Student: How can a small helical binder cover a site where exposed aromatic rings lie among acidic and polar side chains? The target is a right-handed beta helix domain-containing protein from the Bacteroidota/Chlorobiota group.

Target sequence: MTTLPKHNITTESATDLLKDGRPLTDIYIDGVLKIETSDTWDKEVVFENCIVEYFSGSVTQFDKPVRLINCHFKKCQFVFTYFLGGLTIDNCTFDNYLDFQAGGHNKTGNPVIITNNEFKDFVNFFDCWYENEVTIRNNKFHKGTNLLGKPHNIPVTFDKIAIIKDNIGQLDLDNEGEKK

Starting minibinder: MSKELRKRFKKKMRKHLEEKKEKMRKASKGENKEEVEKRIKKVLDILEERYEEVLEEELKEEEQ

Predicted starting complex, target first:
Amino acid sequence: MTTLPKHNITTESATDLLKDGRPLTDIYIDGVLKIETSDTWDKEVVFENCIVEYFSGSVTQFDKPVRLINCHFKKCQFVFTYFLGGLTIDNCTFDNYLDFQAGGHNKTGNPVIITNNEFKDFVNFFDCWYENEVTIRNNKFHKGTNLLGKPHNIPVTFDKIAIIKDNIGQLDLDNEGEKK
Amino acid sequence: MSKELRKRFKKKMRKHLEEKKEKMRKASKGENKEEVEKRIKKVLDILEERYEEVLEEELKEEEQ
Repeated sequence: MTTLPKHNITTESATDLLKDGRPLTDIYIDGVLKIETSDTWDKEVVFENCIVEYFSGSVTQFDKPVRLINCHFKKCQFVFTYFLGGLTIDNCTFDNYLDFQAGGHNKTGNPVIITNNEFKDFVNFFDCWYENEVTIRNNKFHKGTNLLGKPHNIPVTFDKIAIIKDNIGQLDLDNEGEKK
Repeated sequence: MSKELRKRFKKKMRKHLEEKKEKMRKASKGENKEEVEKRIKKVLDILEERYEEVLEEELKEEEQ
């Protein structure tokens, strides 16, 4: 059960923390937080026990880990987002369409771990390419995902055998859902 | 800002499509080259069309 954090901060302050590679912990952000860079973000991105209206890391290459732990996101987007340093999403709730399309590219030793989450809307993995370890386990996909499907006859690429188990919901839809 | 987003997206899209092409060629080593290239072109055309749609969606969000 998610409760509101005690500390409400501005999106400007949250951005400053991210630029310094500092974790966002026990924070409520009632606004739009976008990582805006031309190519590469070289700091860790950590959200712990946060409530966030909208976080976007789209069109960004993350050279360091991205970790989303015990958070609630109303909107979140990672279109064309490369997670070279790996990605951890654990014990989070996502209210709306979550787009990972054309992403992945995790490097050796930097796994993608998506565990114990609740996805209330469609999760889009169209044309993702995972170069190294992936574990997607114990998630609830309320409106399904195309993780194991063939949208446009193009499946997700896994260069290594992924661990995909104990998820609830349909994982093999052949479309990209409907983004609202 | 919209001009910069379009430029970044297109640069990343071109790199992504080239990498996909190279991966498909490696996975199809030993097959008829002409048939492989036709299949690759078909996939890349689908991806390019789809990602042009995605770019327009991203630009609309930026304007709001």

Tutor: It has to shield those rings from water while leaving buried polar groups with partners. Every structure and binding effect we discuss is computed, not measured. Each mutant is compared with the parent sequence, the best binder up to that point.

Student: What does p.Phe9Thr + p.Met13Trp do in the binder's first helix?

Tutor: It is predicted to diminish binding greatly. Phe9 rests against target Phe80, whereas Thr9 only grazes target Ser38. Met13 brushes that same target ring, but Trp13 finds no lasting partner. Uncovering the ring plausibly costs hydrophobic contact.

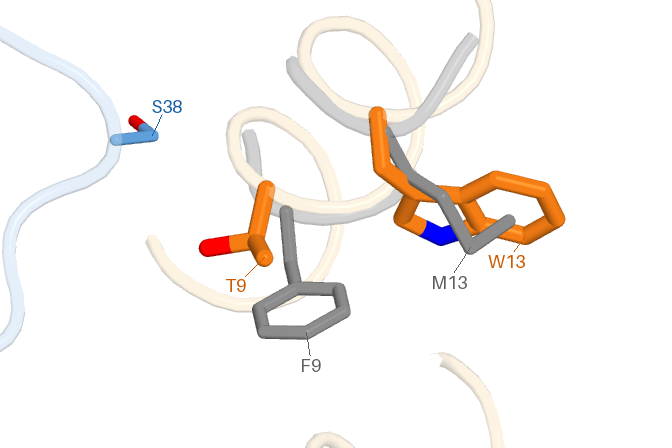
The p.Phe9Thr + p.Met13Trp mutations near target Ser38, with the old binder overlaid on the new pose, old side chains gray, new ones orange and target residues blue. Only one of the repeated predictions is pictured each time, with dashes for its possible hydrogen bonds; a bond that most other predictions lack is treated as absent in the text.

Student: And p.Arg8Asn + p.Phe9Trp?

Tutor: Predicted binding is reduced. Arg8 hydrogen-bonds to the target backbone at Ser38 and Val59; the shorter Asn8 merely touches Ser38. Position 9 leaves target Phe80 for Val59, so either mutation could be responsible.

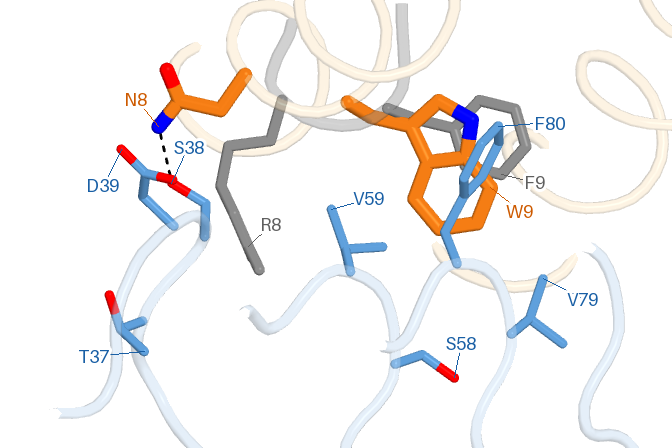
The p.Arg8Asn + p.Phe9Trp mutations with target Ser38, Val59 and Phe80.

Student: What about p.Lys12Tyr + p.Lys20Val?

Tutor: This mutant is predicted to diminish binding. Tyr12 extends beyond target Val59 to Gln61, Phe80 and Tyr82, but Val20 loses the salt bridge to target Asp127, and the binder shifts. Added contacts need not offset losses elsewhere.

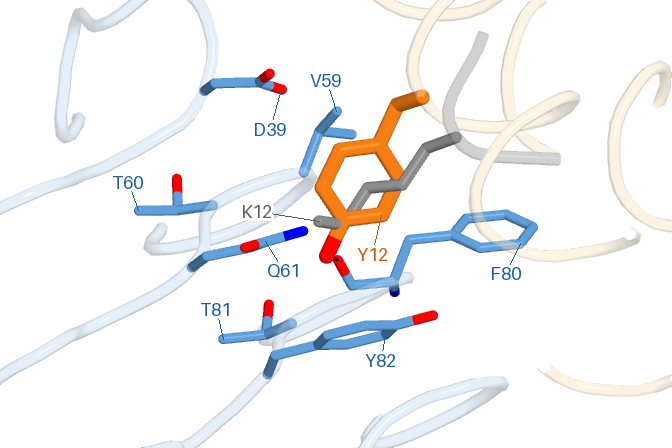
The p.Lys12Tyr mutation with target Val59, Gln61, Phe80 and Tyr82.

Student: How does p.Arg8Lys + p.Lys20His fare?

Tutor: Its predicted binding is reduced. Lys8 keeps the charge but no stable contact, suggesting that arginine's branched hydrogen-bond donor matters. However, His20 also trades the salt bridge with target Asp127 for a hydrogen bond, and the binder moves.

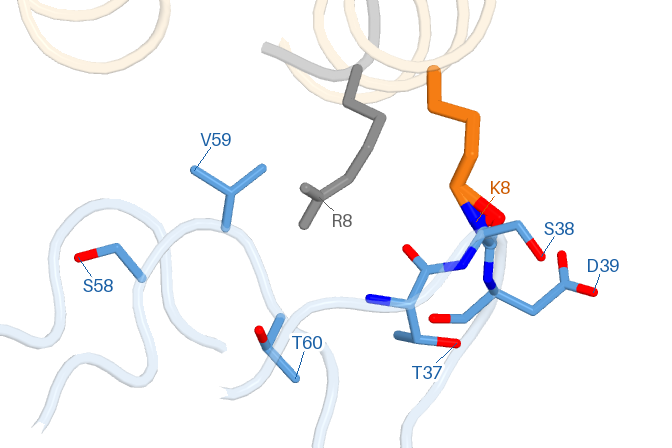
The p.Arg8Lys mutation with target Thr37, Ser38 and Val59.

Student: What happens with p.Phe9Tyr + p.Tyr51His?

Tutor: Predicted binding is improved, and this becomes the parent sequence. Tyr9 keeps target Phe80 and adds Val59. On the second helix, His51 retains target Phe80 but drops tyrosine's other contacts, including a hydrogen bond to target Asp127. Broader packing at position 9 may help, though the contacts don't fully explain the gain.

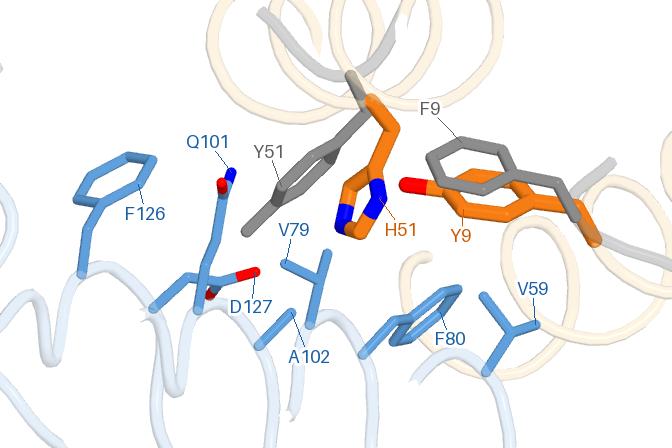
The p.Phe9Tyr + p.Tyr51His mutations with target Val59, Phe80 and Asp127.

Student: And p.Arg50Lys + p.His51Tyr?

Tutor: Predicted binding is sharply reduced. Lys50 preserves the salt bridge to target Glu176 but loses arginine's packing against target Phe126. Tyr51 regains its hydrogen bond to target Asp127, among other contacts. The lost packing or the larger ring could be costly; this mutant can't separate them.

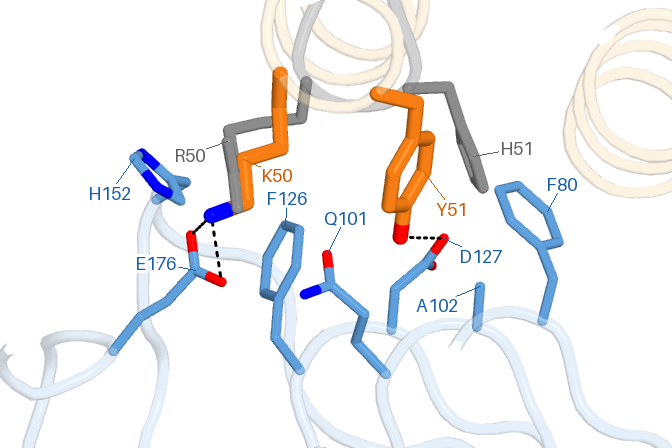
The p.Arg50Lys + p.His51Tyr mutations with target Phe126, Asp127 and Glu176.

Student: What of p.Lys12Val + p.Glu19Asp + p.Arg50Val?

Tutor: Predicted binding is essentially unchanged, so the parent sequence stays. Val12 touches target Val59 and Phe80, without lysine's bond to the Phe80 backbone. Asp19 still meets target Trp129. Val50 gives up target Glu176 but lies against Phe126 and His152. Nonpolar packing and new salt bridges elsewhere may offset the losses.

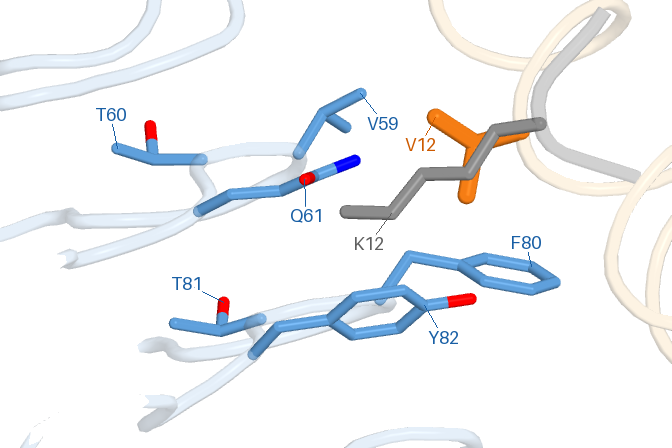
The p.Lys12Val mutation with target Val59, Phe80 and Tyr82.

Student: How about p.Lys12Tyr + p.His16Asp + p.His51Trp?

Tutor: Together they are predicted to diminish binding severely. His16 hydrogen-bonds to target Asp127, whereas Asp16 puts a negative charge beside it, probably causing repulsion. The bulky Tyr12 and Trp51 both still touch target Phe80, but may share the blame.

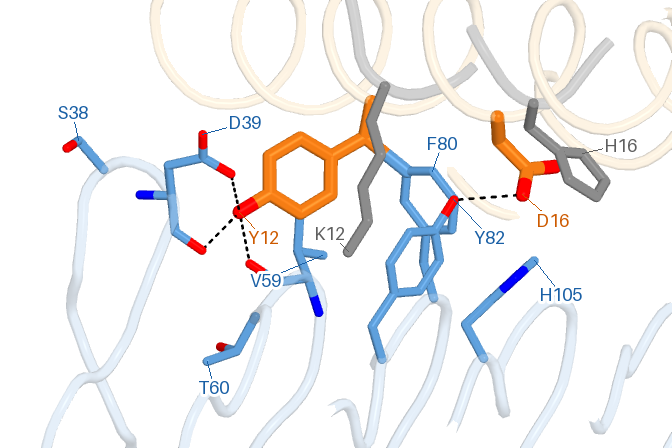
The p.Lys12Tyr + p.His16Asp mutations with target Asp39, Phe80 and Tyr82.

Student: And p.Tyr9Ile + p.His16Arg + p.His51Tyr?

Tutor: Predicted binding is probably reduced. Arg16 gains a salt bridge to target Asp127, and Tyr51 a hydrogen bond to it. Yet Ile9 loses target Phe80, and binder Arg8 loses backbone bonds, which may outweigh those gains.

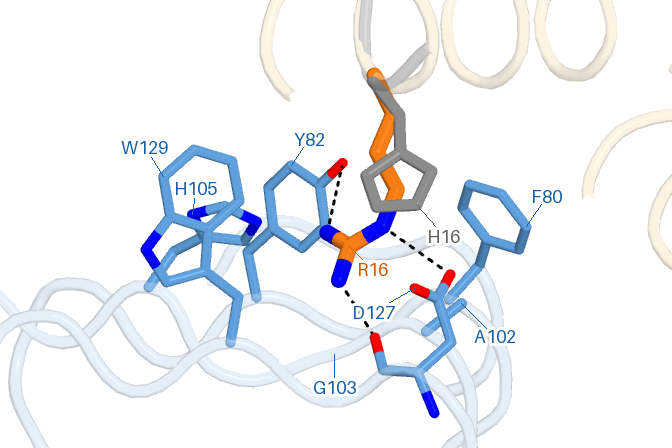
The p.His16Arg mutation with target Tyr82, His105 and Asp127.

Student: What does p.Val54Thr + p.Glu58Met do?

Tutor: The pair is predicted to boost binding and joins the parent sequence. Val54 hardly reaches target Gln101, while the similarly sized Thr54 hydrogen-bonds to it. Met58 exchanges glutamate's hydrogen bond to target Gln77 for packing against target Val59 and Val79. Each seems to match its neighbors' polarity, though neither is tested alone.

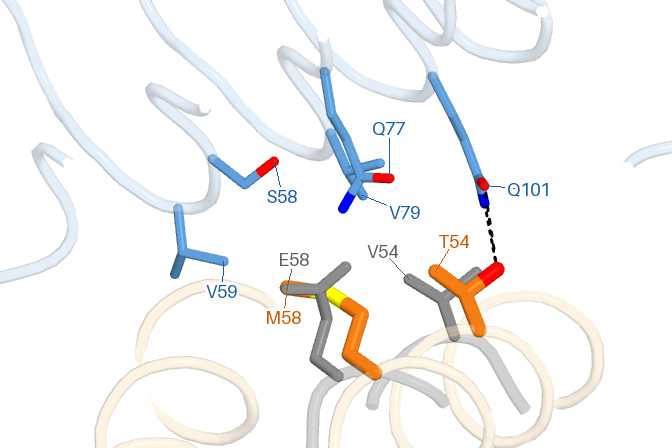
The p.Val54Thr + p.Glu58Met mutations with target Val59, Gln77, Val79 and Gln101.

Student: What about p.Arg8Leu + p.Lys23Glu + p.Ile46Lys?

Tutor: This leaves predicted binding about unchanged and isn't kept. Leu8 replaces backbone bonds with packing against target Ser38 and Val59. Glu23 loses the salt bridge to target Asp159 but stays on Trp129, and Lys46, like isoleucine, meets target His152 and Ile154. Those polar bonds appear dispensable in this combination.

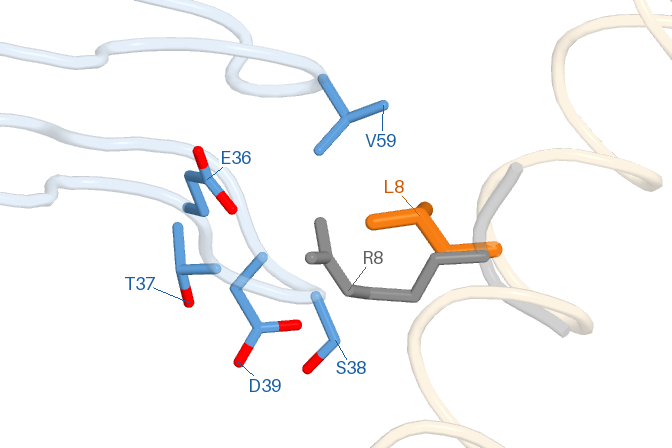
The p.Arg8Leu mutation with target Glu36, Ser38 and Val59.

Student: And p.Lys7Gln + p.Lys12Ile + p.Glu19Asp?

Tutor: Predicted binding is improved, making this the parent sequence. Ile12 gives up lysine's backbone bond but packs against target Gln61 as well as Phe80 and Tyr82. Position 7 has no lasting contact either way, and Asp19 keeps target Trp129. Binder Lys11 and Lys20 gain salt bridges to target Asp39 and Asp127, respectively, so the benefit may be partly indirect.

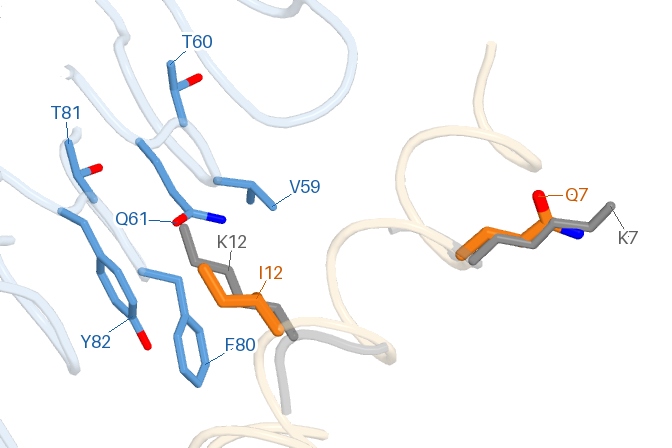
The p.Lys7Gln + p.Lys12Ile mutations with target Gln61, Phe80 and Tyr82.

Student: How does p.Arg8Glu + p.Arg50Leu + p.Glu62Trp fare?

Tutor: It is predicted to diminish binding. The mutations remove salt bridges to target Asp39, Glu176 and Lys34, respectively. All the new side chains still touch the target, but apparently don't make up for those charge pairs.

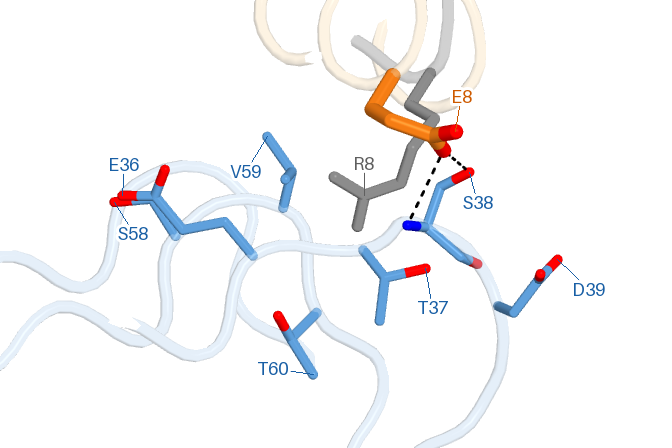
The p.Arg8Glu mutation with target Ser38, Asp39 and Val59.

Student: What happens with p.Arg8Ile + p.Ile12Leu + p.Leu47Tyr?

Tutor: Predicted binding is greatly reduced. Ile8 loses arginine's backbone bonds and salt bridge. Leu12 keeps target Phe80 but abandons Gln61 and Tyr82 for Val59, hinting that shape matters alongside hydrophobicity. Tyr47 has the same partners as leucine, so its role is unclear.

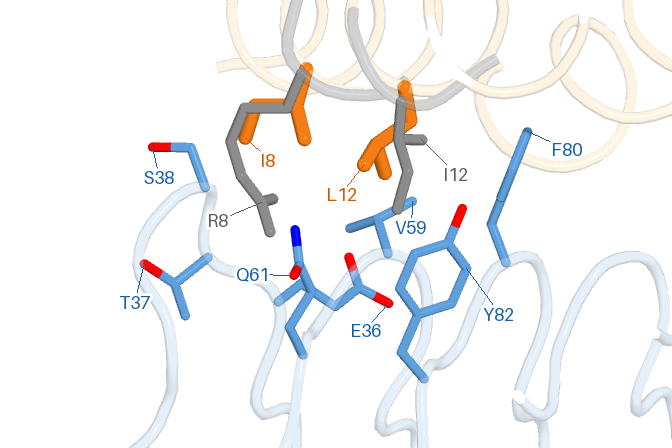
The p.Arg8Ile + p.Ile12Leu mutations with target Ser38, Val59, Phe80 and Tyr82.

Student: And p.Leu5Gly + p.Tyr9Ser?

Tutor: This mutant is predicted to diminish binding markedly. Ser9 touches target Val59 instead of Phe80, and binder Ile12 loses that ring too. Gly5 removes a glancing contact with target Val59 and, being flexible, may loosen the helix.

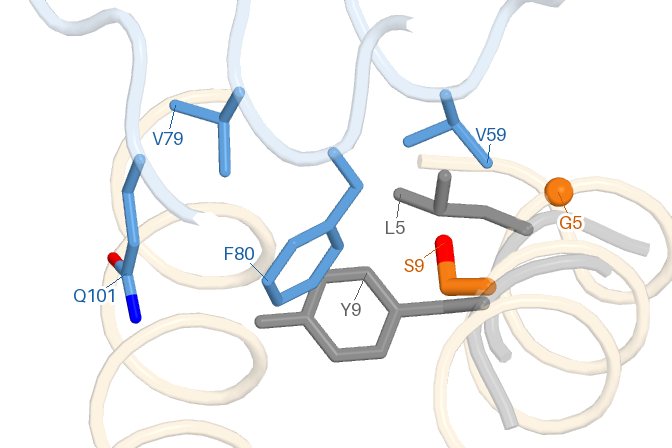
The p.Leu5Gly + p.Tyr9Ser mutations with target Val59 and Phe80.

Student: Which design is best overall?

Tutor: The one carrying p.Lys7Gln + p.Phe9Tyr + p.Lys12Ile + p.Glu19Asp + p.Tyr51His + p.Val54Thr + p.Glu58Met. Its predicted binding is greatly improved over the start, and its interface is modelled with confidence.

Final sequence: MSKELRQRYKKIMRKHLEDKKEKMRKASKGENKEEVEKRIKKVLDILEERHEETLEEMLKEEEQ

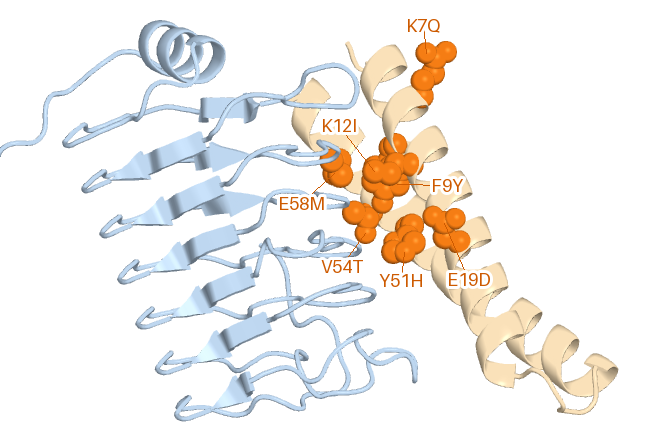
The whole final complex, with the target pale blue, the binder pale orange and side chains that differ from the start as orange spheres.

Student: So what does this target want from a binder?

Tutor: Since the mutations come in groups, individual preferences are inferences. The predictions favor surrounding target Phe80 with binder Tyr9, Ile12, Met13, His16 and His51. On the second helix, they favor a small hydrogen-bonding Thr54 at target Gln101, nonpolar Met58 at target Val79, and Leu47 against target Phe126 and Ile154. Around that packing, binder Arg8 and Lys11 pair with target Asp39, binder Lys20 with target Asp127, and binder Arg50 with target Glu176, although Leu8 and Val50 are tolerated in some combinations.

The predictions disfavor small polar residues at binder position 9, acids at 8 or 16 near the target's aspartates, tyrosine or leucine at 12, and rings larger than histidine at 51. They also caution against assuming that lysine can stand in for arginine.